The target was a GYD domain-containing protein from Natrialbaceae.

Target sequence: MPTYVTLWQYTQQGAQTIRESPERINRIEERFAEVGGELREFYMLMGRYDTITISEFPDDETAAQAILSVTEDGNVSSETSKAFSRESTRALLDGLP

Starting nanobody, numbered sequentially rather than by an antibody scheme: EVQLVESGGGLVQPGGSLRLSCAASGFTFSDYAMSWVRQAPGKGLEWIGRIDDDGDTDYNPSLKSLVTISRDNSKNTLYLQMNSLRAEDTATYYCARLSSVSGRARYWGQGTTVTVSS

Here is the predicted structure of the unmutated complex.
Amino acid sequence: MPTYVTLWQYTQQGAQTIRESPERINRIEERFAEVGGELREFYMLMGRYDTITISEFPDDETAAQAILSVTEDGNVSSETSKAFSRESTRALLDGLP
Amino acid sequence: EVQLVESGGGLVQPGGSLRLSCAASGFTFSDYAMSWVRQAPGKGLEWIGRIDDDGDTDYNPSLKSLVTISRDNSKNTLYLQMNSLRAEDTATYYCARLSSVSGRARYWGQGTTVTVSS
């Protein structure tokens, strides 16, 4: 499955209720699994971004929907990149025009 | 897709030993903590133990003297060694891949059945 890296920032609402974050993360993992995805990694960050996730989804549309459903809860905003493994990167670079 | 396939079950006499195997595919096995659980007939799931990606183990205290969990990352295989088997060890044994986020088992094998009987 394709891999996605998402950088999250707490909204004002998310920061005010930050102690609920562990339970929110558990619900997000379940939600991702329900759509055929997988939450692979989670870290809390210090700096410009508050958390990072590594996730897999069947396709870009599913990834977008799952991530939007999380932002719709109003606790976070997101920046998402499609990611390529080291092996996929090699194949991608070998195929450059 | 994540696949876990247990093997090595069967009929064994009391006092015997078995080594169960779990073949993993569809993911980078060395990145994940793994677990063994069992379900005796008519009972709920019983946790046996876990092994981290770096090989550290943690066991159900009631089973610690009877079982050893190991892994071979070069073969993508998880093992459960069981010794001094008793009738109460009769169960279906499952391997599971644990979530690195929640620590919960998210992917399971179909199980292998161990019967301890004379």

All the structures and binding effects I'll describe were computed, and none has been tested experimentally.

## Round 1: S102N

The first substitution, S102N, was in the binder's CDR3 loop, where the serine hydrogen-bonded to E29 on a target helix. On the prediction, I'd call it a loser for binding, by a wide margin.

The variant couldn't be placed on the target with confidence, so there were no new contacts to inspect. Asparagine can also hydrogen-bond, but it may have been too large here. The starting design stayed.

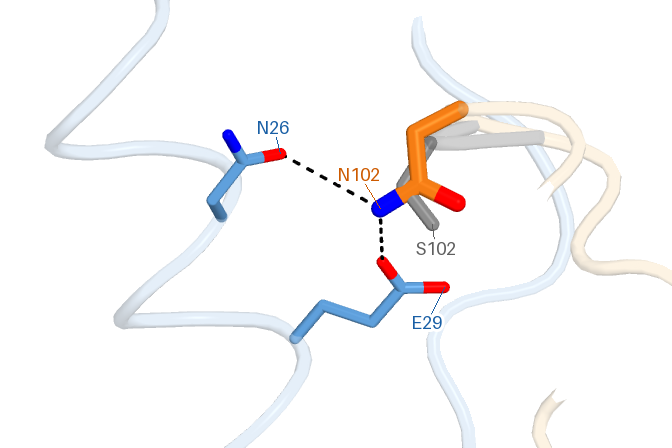
S102N near target N26 and E29, with the old side chain in gray, the new one in orange and target residues in blue. In every panel, a dashed line is a polar contact in that particular model; the description keeps to bonds found in a majority of the models.

## Round 2: S99A

S99A removed the hydroxyl from another CDR3 serine that hydrogen-bonded to target E29. Introducing it raised the predicted affinity, and this became the best design so far.

The alanine rested against E29. Next door, binder S100 gave up its hydrogen bond to the backbone of target R40, but now bonded to and packed against that side chain, while its own backbone bonded to E29. I suspect alanine let the loop settle more comfortably.

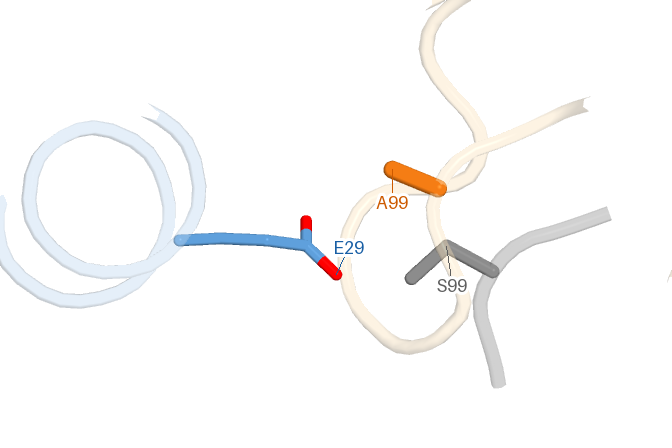
S99A beside target E29.

## Round 3: D54E and A99S

Here D54E changed a CDR2 residue with no lasting target contact, while A99S put serine back where alanine lay against target E29. Applied to this binder, the pair was predicted to be detrimental to binding, and neither was kept.

Binder E54 found no steady partner either. Serine regained its hydrogen bond to E29, and binder S100 returned to its earlier arrangement. Given round 2, the reversal was the likely cause, although D54E was never tried alone.

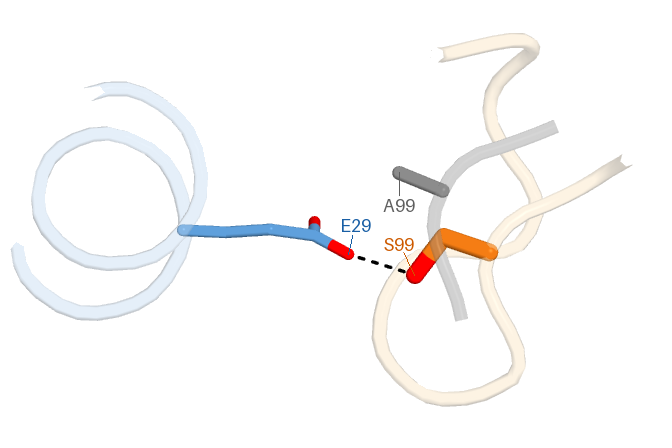
A99S beside target E29.

## Round 4: S100R and V101E

S100R and V101E put opposite charges side by side in CDR3. The serine had hydrogen-bonded to target E38 and R40, the valine had sat against the target's strand residues L39, E41 and F42, and both backbones had bonded to target E29. Compared with the best design so far, the variant's predicted binding was judged far worse, and it was dropped.

No reliable pose emerged. A glutamate might fare badly on a partly hydrophobic patch close to E29 and E41, but I couldn't separate its effect from the arginine's.

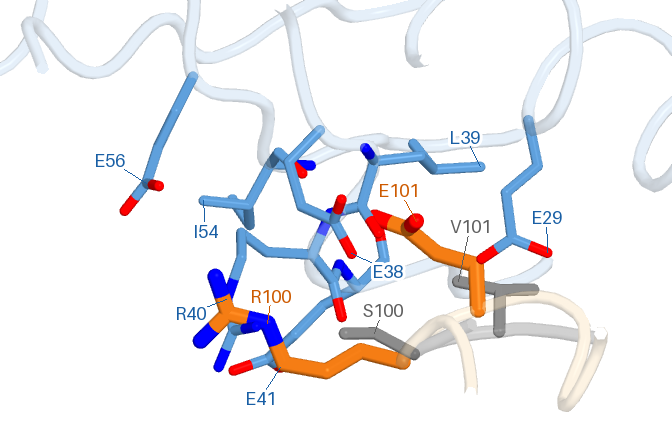
S100R and V101E, overlaid on the earlier design's pose, near target E29, E38, L39, R40 and E41.

## Round 5: Y32R and Y107W

In CDR1, Y32R replaced a tyrosine that lay against target E38 and R40 and hydrogen-bonded to the latter. In CDR3, Y107W replaced one that only grazed target A33. Relative to the best design so far, the pair seemed to favor complex formation in the prediction, and both were carried forward.

The arginine kept the packing and formed salt bridges with target E38 and E56, despite sitting near the positive charge of R40. The broader tryptophan ring settled onto A33. Better charge pairing, fuller packing or both could have supplied the gain.

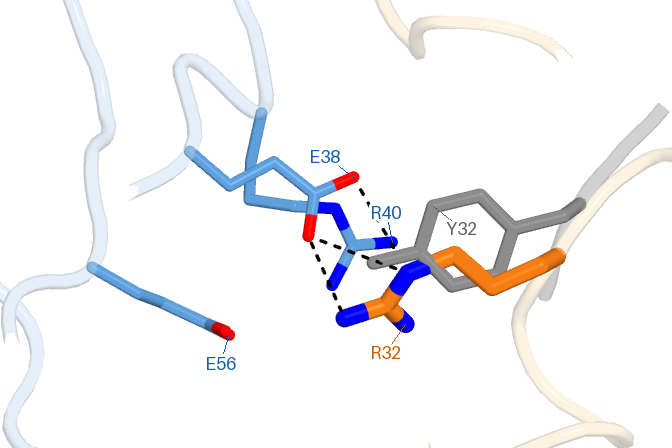
Y32R among target E38, R40 and E56.

## Round 6: A99G

A99G took away the CDR3 methyl group that rested on target E29. The computed verdict on this one: greatly weakened binding. Alanine stayed.

Glycine hardly reached E29, and binder S100 lost its hydrogen bond to target R40. Alanine had now outdone both serine and glycine, perhaps because it offered a little nonpolar packing without glycine's flexibility.

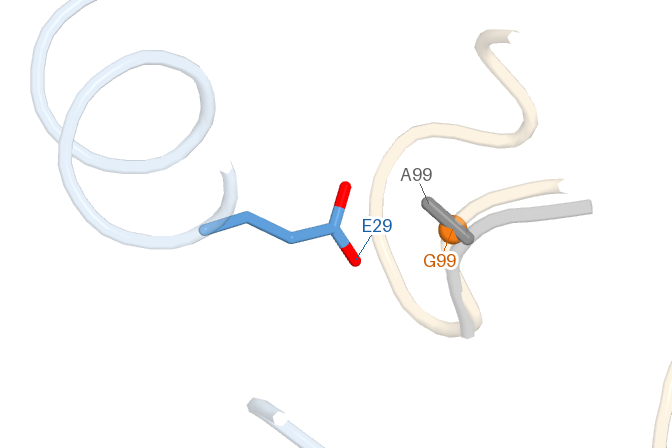
A99G beside target E29.

## Round 7: S100R

Now S100R came alone, replacing the CDR3 serine that hydrogen-bonded to target E38 and R40 and, through its backbone, to E29. I'd call it a predicted loser for binding, and it wasn't kept.

The arginine made a salt bridge with E38, and binder R106 gained one with E29. However, the serine's hydrogen bonds disappeared, and binder R32 lost its hold on target R40 and E56. The new salt bridges apparently didn't repay the disruption.

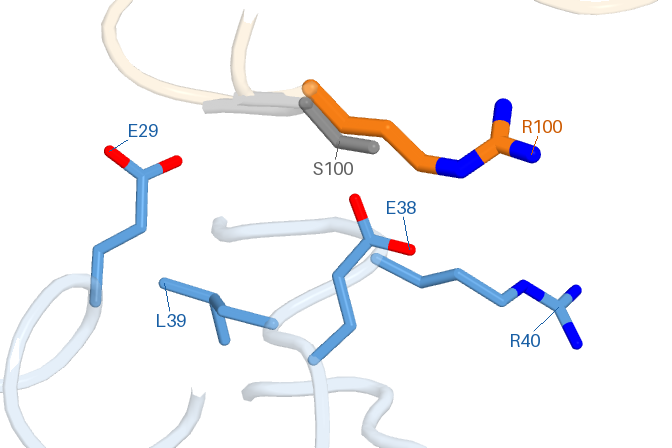
S100R with target E29, E38, L39 and R40.

## Round 8: R32F and R106Y

R32F and R106Y exchanged two binder arginines for aromatic rings. R32 had formed salt bridges with target E38 and E56, and R106, in CDR3, with E30 on the target helix. Introducing the pair lowered the modeled affinity, so both arginines stayed.

Phenylalanine lay against target E38 and R40. Tyrosine covered target E29 and E30 and hydrogen-bonded to the backbone of N26. Lost charge pairing was a plausible cost, though this round couldn't tell us at which position.

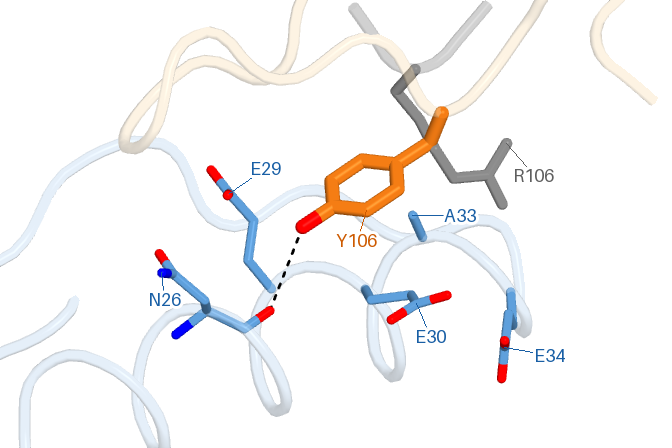
R106Y with target N26, E29, E30, A33 and E34.

## Round 9: S102F

S102F put a ring where the CDR3 serine held target E29 through both backbone and side-chain hydrogen bonds. In this binder, it was predicted to be severely detrimental to binding, and it was discarded.

As with asparagine, the complex had no trustworthy pose. My guess is that this position needed a small hydrogen-bond donor, and phenylalanine's side chain is neither small nor a donor.

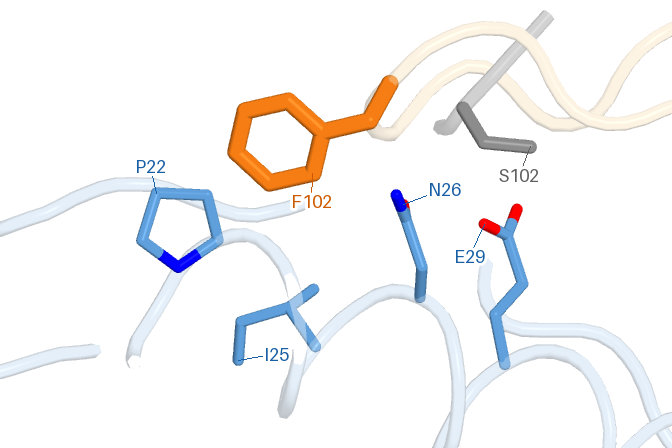
S102F near target P22, I25, N26 and E29.

## Round 10: R32Y and V101Y

R32Y restored the CDR1 tyrosine in place of the arginine bridging target E38 and E56. With it came V101Y, at the CDR3 valine nestled against target L39, E41 and F42. Set against the best design so far, this variant's computed binding came out far worse, and neither substitution survived.

Binder Y32 touched E38 without any salt bridge. Binder Y101 kept L39 and F42 but traded E41 for target I25. Either the missing charge or an oversized ring at 101 could have hurt.

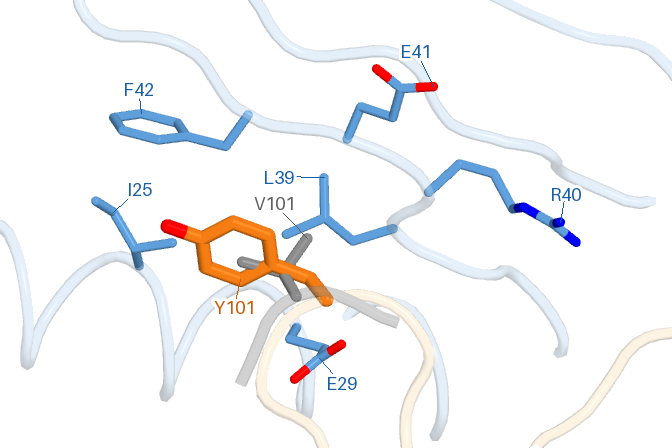
V101Y among target I25, E29, L39, R40, E41 and F42.

## Round 11: S100H

S100H offered another polar side chain in place of the CDR3 serine bonded to target E38 and R40. Relative to the best design so far, it seemed to strongly disfavor the modeled complex, so serine remained.

Histidine actually preserved those hydrogen bonds and added packing on E38, so its own contacts didn't explain the result. But as with S100R, binder R32 lost its contacts with target R40 and E56. Bulk at 100 may have crowded it out.

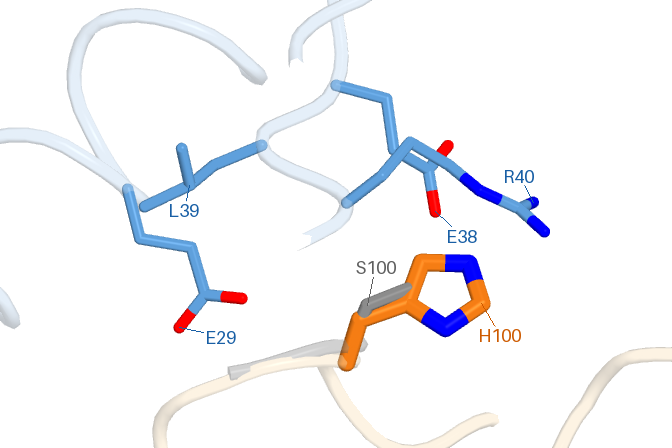
S100H with target E29, E38, L39 and R40.

## Round 12: V101F

V101F enlarged the hydrophobic CDR3 residue sitting on target L39, E41 and F42. The prediction here: much weaker binding. Valine was retained.

The variant's position on the target was uncertain. Together with the tyrosine variant, this suggested a patch that suited a compact side chain and had little room for a ring.

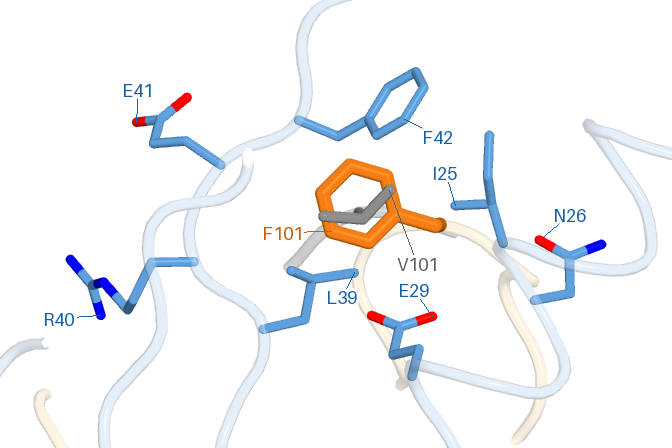
V101F among target I25, N26, E29, L39, R40, E41 and F42.

## Round 13: R106L

R106L replaced the CDR3 arginine that leaned on target E30 and formed a salt bridge with it. Going by the prediction, I'd call it a winner for binding, and it joined the best design so far.

Leucine gave up the salt bridge and packed against both E29 and E30 of the target. Remember that glutamates have nonpolar carbons too, and that exposed salt bridges often contribute little. Covering this stretch of helix was probably worth more than the charge.

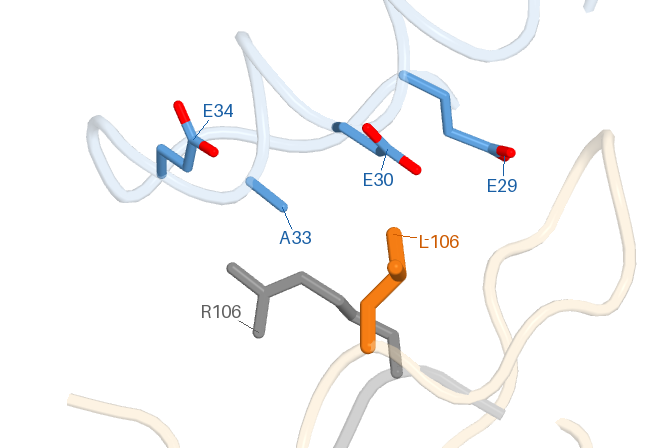
R106L beside target E29, E30, A33 and E34.

## Round 14: R97L

R97L made the same exchange at the start of CDR3, where the arginine formed a salt bridge with target E38. Introducing it sharply lowered the expected affinity, and it was rejected.

This leucine found no stable target contact, and binder R32 again let go of target R40 and E56. R97 seemed to supply both reach and charge, and perhaps helped organize its neighbors around E38.

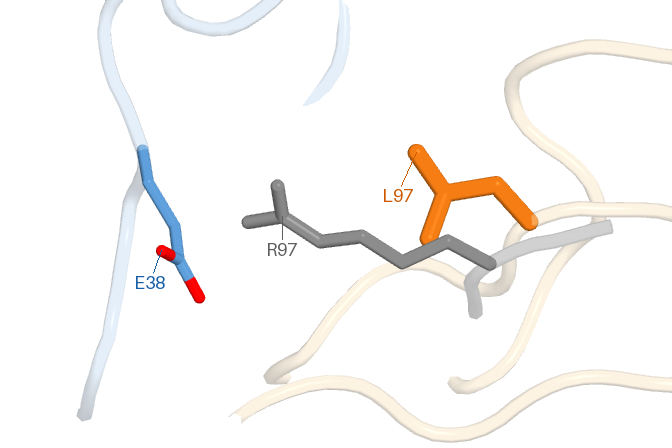
R97L near target E38.

## Round 15: R32F and W107Y

R32F removed the CDR1 arginine paired with target E38 and E56, while W107Y shrank the CDR3 ring that by now lay against target A33 and E38. Applied together, they were predicted to be highly detrimental to binding, and both were set aside.

Phenylalanine packed against target E38 and R40 without salt bridges, and tyrosine kept A33 but lost E38. Either loss might have mattered. Every variant that replaced R32 had fared worse, but each carried another substitution too.

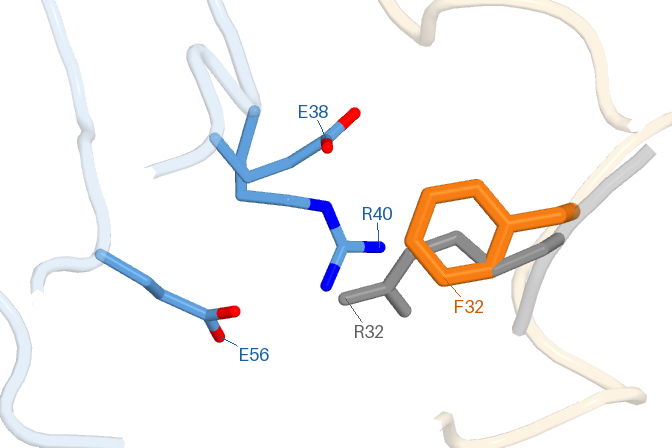
R32F among target E38, R40 and E56.

## Round 16: S102Y

S102Y kept a hydroxyl, on a much larger side chain, where the CDR3 serine hydrogen-bonded to target E29. Weighed against the best design so far, its modeled binding was judged far worse, and serine stayed.

Once more there was no dependable pose. Amide, phenyl and phenol groups had all done badly here, which pointed toward size as the shared problem.

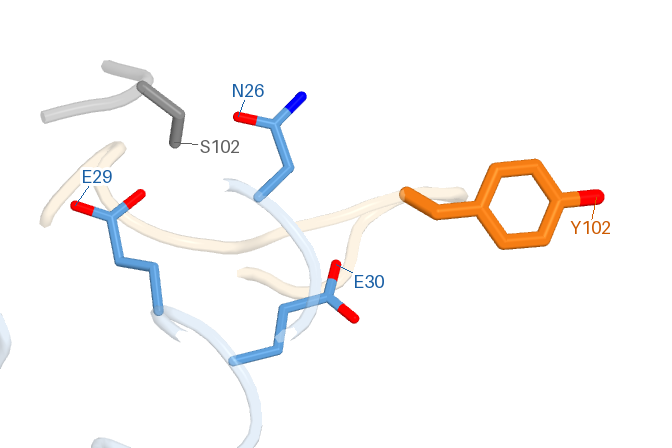
S102Y, overlaid on the earlier design's pose, near target N26, E29 and E30.

## Round 17: L106N

L106N swapped the CDR3 leucine covering target E29 and E30 for a polar residue of similar size. Relative to the best design so far, it appeared to heavily disfavor complex formation in the prediction, and leucine was kept.

Asparagine merely brushed target A33 and E38. Binder R32 lost its packing on target R40 and its bridge to E56, and binder S100 lost its hydrogen bond to R40. Packing at 106 may therefore have steadied the wider interface.

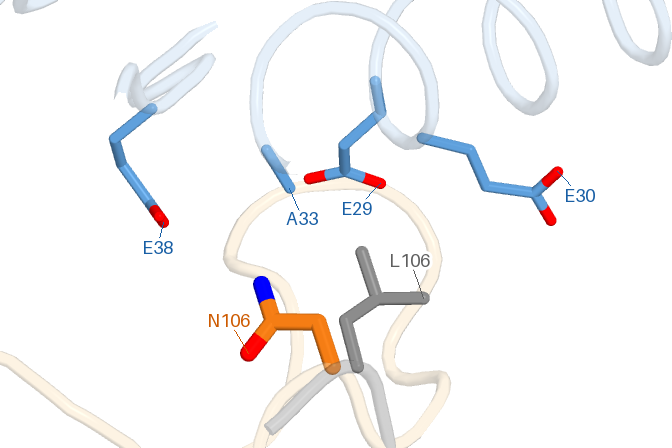
L106N with target E29, E30, A33 and E38.

## What the predictions favored

The best design overall came from round 13. It carried Y32R, S99A, R106L and Y107W, and its predicted binding was far better than the starting nanobody's, with a confidently modeled interface.

Final sequence: EVQLVESGGGLVQPGGSLRLSCAASGFTFSDRAMSWVRQAPGKGLEWIGRIDDDGDTDYNPSLKSLVTISRDNSKNTLYLQMNSLRAEDTATYYCARLASVSGRALWWGQGTTVTVSS

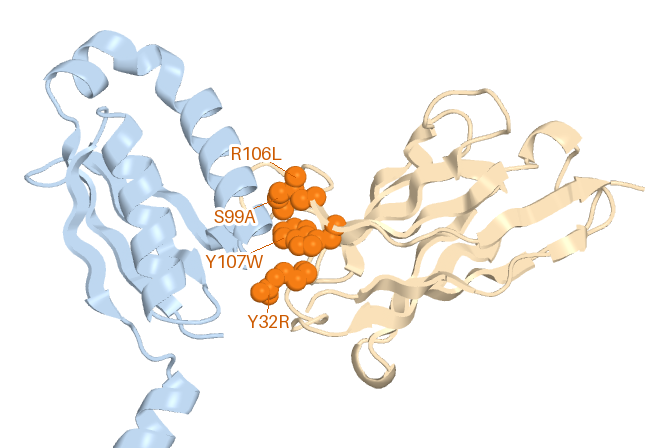
The whole final complex, with the target in pale blue, the binder in pale orange and the side chains that differ from the start as orange spheres.

So what did this target want? The predictions favored a CDR3 that gripped target E29 with compact residues and backbone hydrogen bonds. That meant alanine at binder position 99, serines at 100 and 102, and valine at 101 against target L39, E41 and F42.

Around that core, they favored binder R97 paired with target E38, and leucine at 106 across target E29 and E30. Arginine at 32, reaching target E38 and E56, and tryptophan at 107, on target A33 and E38, were favored together, though neither was isolated. Binder R104 also formed a salt bridge with target E30 but was never varied.

On these predictions, I'd avoid larger residues at binder positions 100 to 102, glycine or serine at 99, a short polar side chain at 106, and removing the arginine at 97. I'd also be wary of anything that pulls binder R32 away from target E56, however attractive the new contact looks.